# Refining an antibody against dihydroneopterin aldolase

The starting design is an antibody Fv, made of VH and VL chains, modelled on dihydroneopterin aldolase.

Target: MKPFDEPFAAIDGPRLRGRGWSVFVDELKVPARVGIHAHEHEAPQPIVIDARLEYRCEPSEQGEWIDYDGYCARIASYLAHKPHTRLLETLVADIAALSFREWPALESLTLSVHKPKIRPGTKRVGVSLDWTRGDYLRWTGAAGQI

Starting design: VH: QVQLQQSGADLVRPGASVKLSCTASGFTITSFLIHWVKQRPEQGLEWIGRISPIEGFIKYAPKFQDKATLTADTSSNTAYLQLSSLTSEDTAVYYCGRNFLISSWGQGTTLTVSS VL: DIVMTQSQKLMSTSVGDRVSITCKASQIVGTLLAWYQQKPGQSPKPLIYLASKRHTGVPDRFTGSGSGTDFTLTINNVQSDDLADYFCLQNLDLPNTFGAGTKLELK

Nothing here is measured: the structures are predictions, and every judgment about binding is inferred from them. Numbering runs sequentially along each chain, without an antibody numbering scheme.

VH covers the target's loops around Glu64 and Pro104 and the neighboring helices. VH Arg98, Arg50 and Glu55 form salt bridges with target Glu64, Glu102 and Arg133, respectively, while VH Phe100 rests against target Arg74 and Trp103. VL lies along the target helix running from Asp69 to His81. Each variant is compared with the parent sequence, the best design up to that point.

## CDR-H1, CDR-H2 and their neighbors

The first variant combines VH Thr30 to Ile with VL Leu32 to Phe. The threonine grazes target Pro104, and the leucine packs against target Ala73 and Arg74. The calculation strongly disfavors the pair and finds no reliable binding pose. A ring may crowd the helix, but either mutation could be responsible.

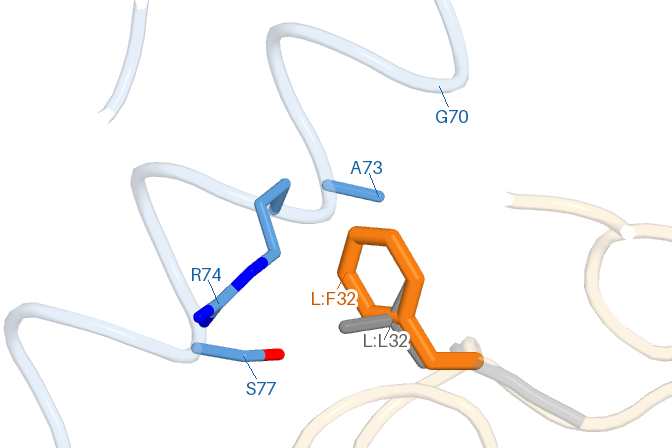
VL Leu32 to Phe, laid onto the parent's pose near target Ala73 and Arg74, with the old side chain gray, the new one orange and target residues blue. Dashes in these pictures mark polar contacts in a single prediction; the description keeps to bonds found in a majority of the models.

Next come VH Ser31 to Thr and VH Phe57 to Val. Ser31 lightly touches target Glu58, Pro104 and Ala105, and Phe57 leans on target Arg101. Predicted affinity is much lower, and the placement becomes uncertain. Both new residues branch close to the backbone, which may restrict these loops.

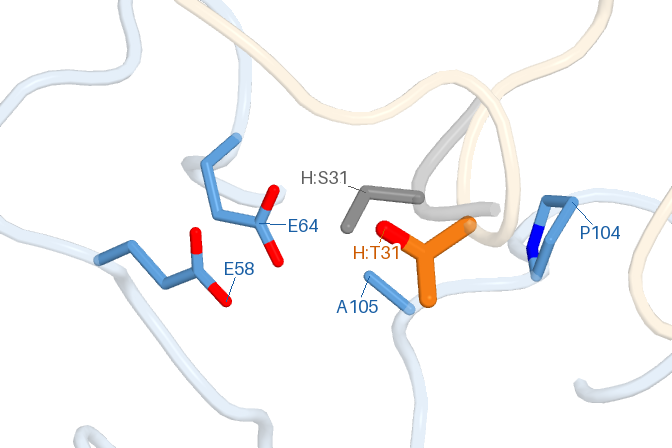
VH Ser31 to Thr, with target Glu58, Glu64, Pro104 and Ala105.

VH Ser52 to Ala removes a hydroxyl from a residue that just reaches target Arg101 and Pro104. This variant scores far below the parent sequence and has no dependable pose. Such faint contacts do not explain so large a loss.

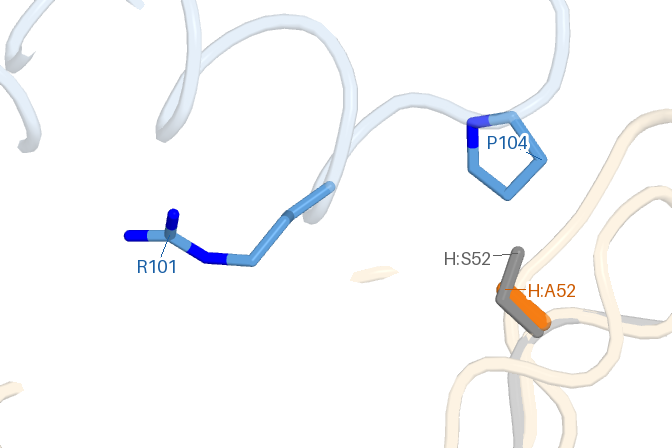
VH Ser52 to Ala, beside target Arg101 and Pro104.

VH Thr30 to Tyr, at the fringe of target Pro104, is paired with VH Arg98 to Asn, at the salt bridge to target Glu64. The modelled interface deteriorates sharply, leaving no credible arrangement. Asparagine is short and neutral, so a lost charge pair is a plausible cause, though the tyrosine may contribute.

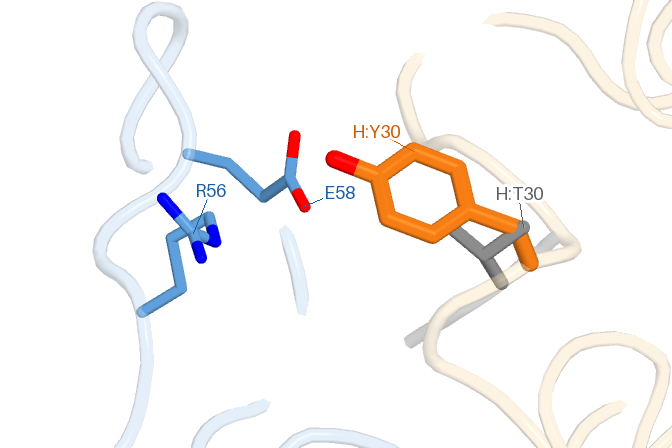
VH Thr30 to Tyr, laid onto the parent's pose near target Arg56 and Glu58.

Another variant joins VH Glu55 to Ile with VL Leu50 to Ser. Glu55 pairs with target Arg133 and touches Leu137, while Leu50 covers target Asp69 and Gly70. Together they are expected to hurt badly, and the Fv cannot be placed with confidence. Giving up both a charge pair and a packing surface may be too costly.

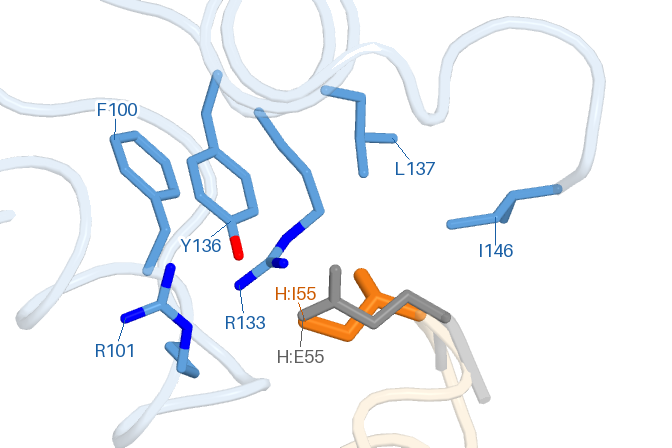
VH Glu55 to Ile, laid onto the parent's pose near target Arg101, Arg133, Tyr136 and Leu137.

VH Thr30 to Val and VL Gly30 to Ile alter residues that only brush target Pro104 and Ser77, respectively. Predicted affinity falls steeply, with no trustworthy pose. The loop in VL may need glycine's flexibility, or VH may need threonine's hydroxyl; the pair cannot distinguish these possibilities.

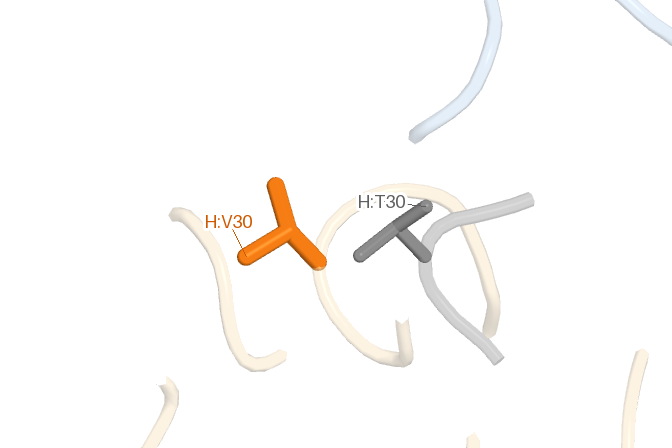
VH Thr30 to Val, with no target residue close enough to be drawn.

VH Phe57 to Asp, made alone, replaces the ring lying on target Arg101 with a small acid. The calculation strongly favors it, and it becomes the parent sequence. Asp57 only grazes Arg101. Meanwhile, VH Arg50 loses its salt bridge with target Glu102 and sits close to Arg101, a like charge. An acid may ease this positively charged neighborhood, but the contacts alone do not account for the gain.

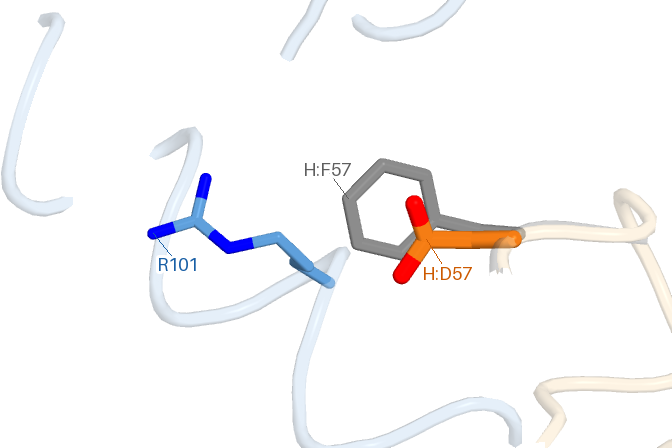
VH Phe57 to Asp, next to target Arg101.

## The Glu64 and Arg133 flanks

VL His55 to Trp enlarges a residue in marginal contact with target Glu64. The variant scores below the parent sequence. Tryptophan makes no persistent target contact, although VH Asp57 now packs against target Arg101. The larger ring may be a poor fit beside the acidic loop.

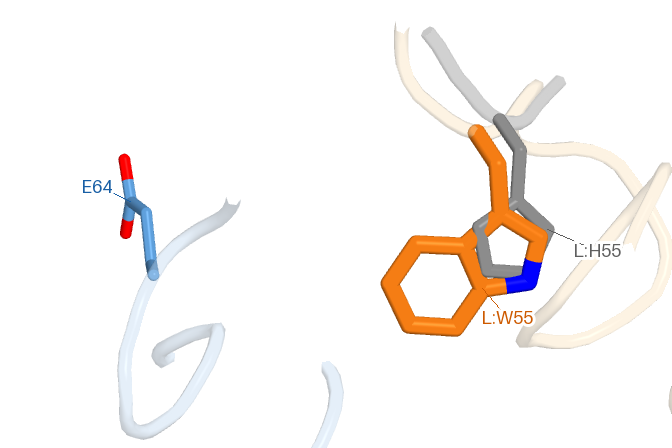
VL His55 to Trp, near target Glu64.

VL His55 to Arg, at that same spot, is combined with VH Glu55 to Phe. In this parent sequence, Glu55 hydrogen-bonds to target Tyr136 as well as contacting Arg133 and Leu137. The pair is heavily disfavored by the calculation, and no pose is convincing. Phenylalanine can supply neither the salt bridge nor the hydrogen bond, a likely cost, though the arginine's role is unresolved.

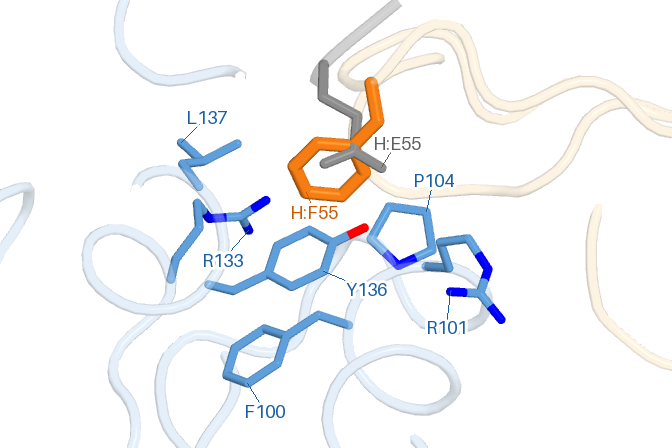
VH Glu55 to Phe, among target Arg101, Arg133, Tyr136 and Leu137.

VH Glu55 to Leu changes the partner of target Arg133 again, alongside VH Phe32 to Asp, whose ring here packs on target Trp65. Predicted affinity is far lower, and the pose is unresolved. Besides removing the charge pair, this variant puts an acid near the target's Glu64 loop, where it might be repelled.

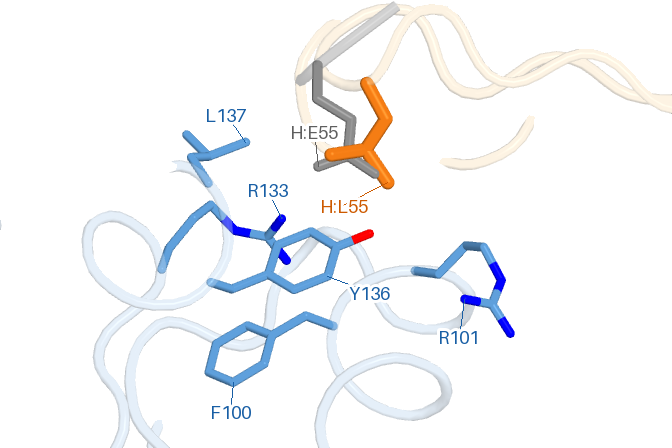
VH Glu55 to Leu, with target Arg101, Arg133, Tyr136 and Leu137.

## The VH serines near Pro104 and Glu64

VH Ser31 to Thr returns on its own, at a serine now skimming target Arg56, Pro104 and Ala105. It is expected to hurt. Threonine packs against Ala105 and VH Asp57 against target Arg101, but VH Glu55 loses its packing on target Leu137. The branched side chain may nudge VH out of its preferred seat.

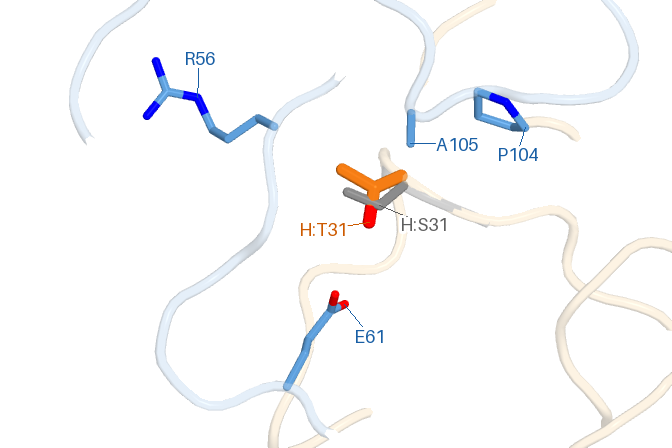
VH Ser31 to Thr, with target Arg56, Glu61, Pro104 and Ala105.

VH Ser52 to Ala is also repeated, with the serine now just touching target Pro104. This time the variant scores level with the parent sequence and is not adopted. Alanine keeps that faint contact, while VL Lys53 loses a salt bridge with target Asp67. The parent sequence now carries VH Asp57, so the effect of this mutation appears to depend on its background.

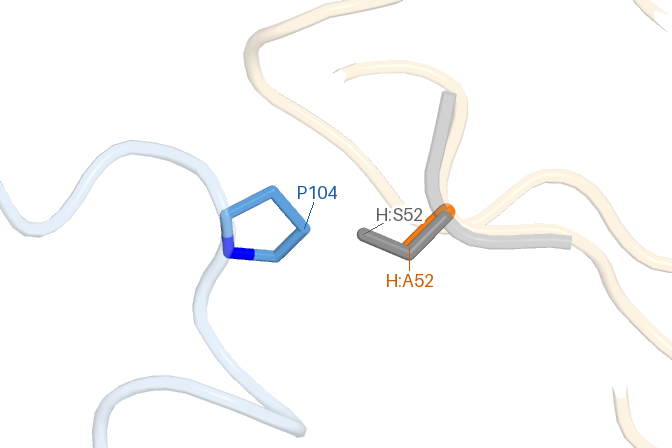
VH Ser52 to Ala, beside target Pro104.

VH Ser103 to Ala removes a hydroxyl that hydrogen-bonds to target Glu64. Predicted affinity is essentially unchanged, and the serine stays. Alanine barely reaches Glu64, suggesting that this bond is dispensable, perhaps because VH Arg98 and Asn99 also engage that residue.

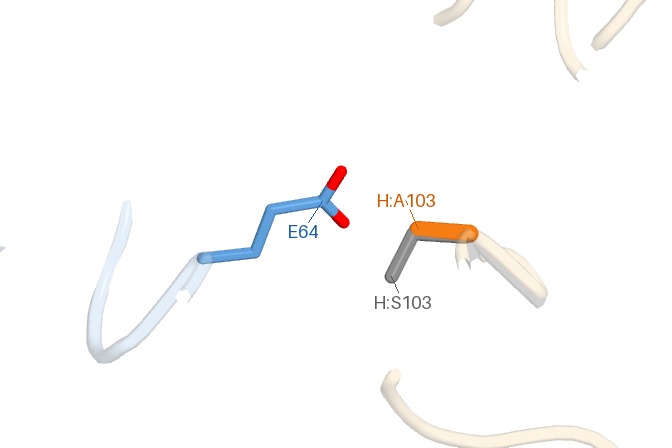
VH Ser103 to Ala, next to target Glu64.

## The rim of the interface in VH and VL

VH Gly26 to Lys changes a residue with no lasting target contact. It comes with VH Glu55 to Asp, which shortens the acid touching target Arg133, Tyr136 and Leu137. The modelled interface improves, and both mutations enter the parent sequence. Asp55 keeps the salt bridge and the Leu137 packing but drops the Tyr136 hydrogen bond, while Lys26 finds no steady partner. A shorter acid might pair with less loss of flexibility, though neither mutation can be credited separately.

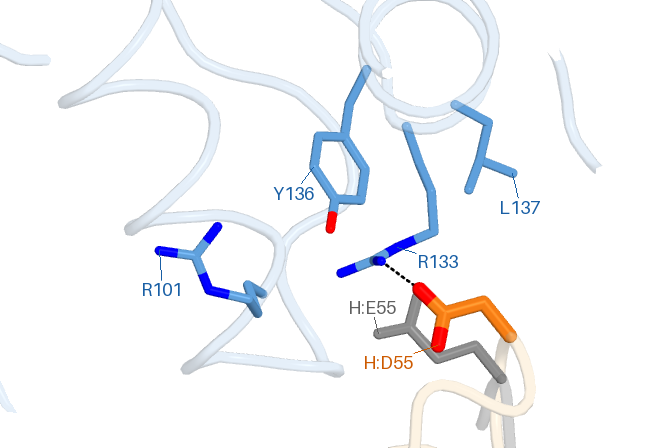
VH Glu55 to Asp, with target Arg101, Arg133, Tyr136 and Leu137.

VH Ser31 to Arg puts a long, positive side chain where serine skims target Arg56, Pro104 and Ala105. The calculation shows no real preference, so the parent sequence stands. Arg31 forms a salt bridge with target Glu61, packs on Arg56 and Ala105, and hydrogen-bonds to their backbones, using its own backbone for Ala105. The cost of ordering and desolvating arginine may cancel these gains.

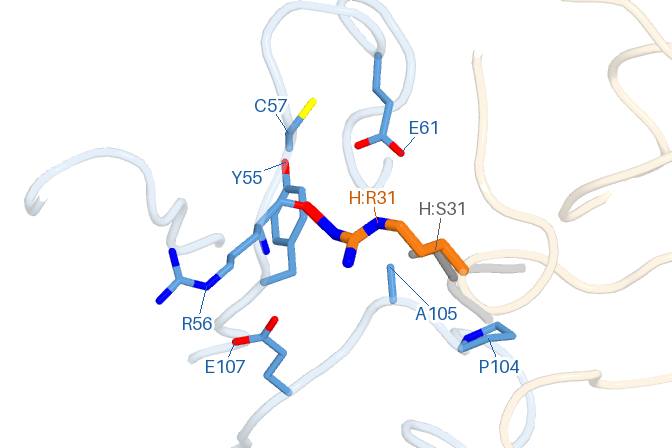
VH Ser31 to Arg, with target Arg56, Glu61, Pro104 and Ala105.

VH Ser31 to Ala trims the same lightly engaged serine, and VH Asp57 to Gly removes the acid at the edge of target Arg101. Predicted affinity is lower. Ala31 gains a backbone hydrogen bond with target Ala105, while Gly57 has no stable contact. Losing the acid would fit the earlier result at position 57, but the alanine may share the cost.

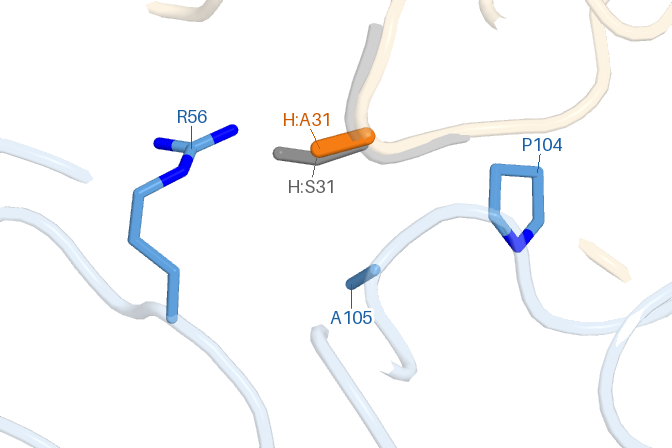
VH Ser31 to Ala, near target Arg56, Pro104 and Ala105.

VL Thr31 to Leu is combined with VL Leu92 to Ser. Thr31 brushes target Ala73, while Leu92 packs on target Ser77 and His81 and makes a backbone hydrogen bond to Arg74. The pair is expected to help and is carried forward. Leu31 still only brushes Ala73, and Ser92 trades the leucine's contacts for a hydrogen bond to Ser77. VH Lys59 also comes near target Arg101, another like charge. A small polar residue may suit this face of the helix, although the two mutations are not tested apart.

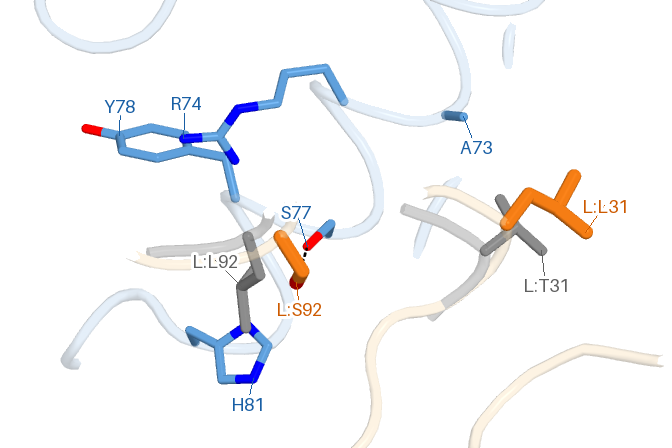
VL Leu92 to Ser and VL Thr31 to Leu, with target Ala73, Arg74, Ser77, Tyr78 and His81.

## What the target asks of a binder

The best design overall carries VH Gly26 to Lys, Glu55 to Asp and Phe57 to Asp, plus VL Thr31 to Leu and Leu92 to Ser. It scores far above the start, and its interface is predicted with confidence.

Final design: VH: QVQLQQSGADLVRPGASVKLSCTASKFTITSFLIHWVKQRPEQGLEWIGRISPIDGDIKYAPKFQDKATLTADTSSNTAYLQLSSLTSEDTAVYYCGRNFLISSWGQGTTLTVSS VL: DIVMTQSQKLMSTSVGDRVSITCKASQIVGLLLAWYQQKPGQSPKPLIYLASKRHTGVPDRFTGSGSGTDFTLTINNVQSDDLADYFCLQNSDLPNTFGAGTKLELK

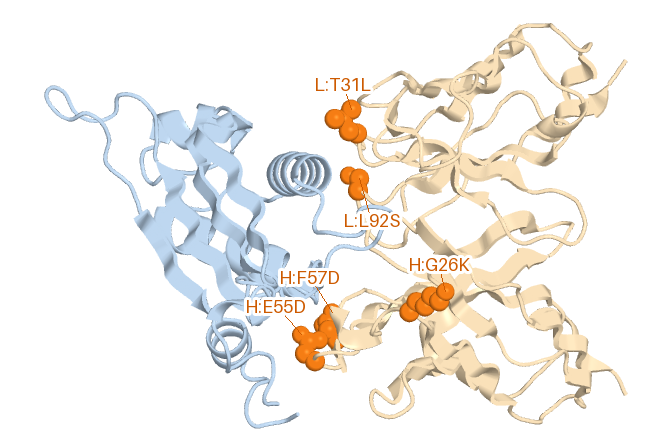
The final complex, with the target pale blue, the binder pale orange and the side chains that differ from the start shown as orange spheres.

The predictions favor small acids in CDR-H2. VH Asp57 near target Arg101 gives the only gain isolated to one mutation. At VH position 55, an acid pairs with target Arg133; every hydrophobic replacement fares much worse in the calculation, though always alongside another mutation.

The favored designs also keep positive and polar partners for the target's acids. VH Arg98 and Asn99 engage Glu64, and VL Lys53 pairs with Asp67 and Asp69. Nonpolar side chains supply the packing: VH Phe32 on Glu64, VH Leu33 and Ile54 around Pro104, VH Phe100 on Arg74 and Trp103, and VL Leu32 and Leu50 along the helix. These residues are retained rather than individually tested. At the helix's far end, the favored combination offers VL Ser92 to target Ser77, while the VL Ile28 backbone bonds to His81.

The predictions argue against threonine at VH position 31 and tryptophan at VL position 55. They also suggest caution in replacing VH Thr30, since all the paired variants doing so lose their pose. Extra contacts at the rim, such as those of VH Arg31, need not raise predicted affinity.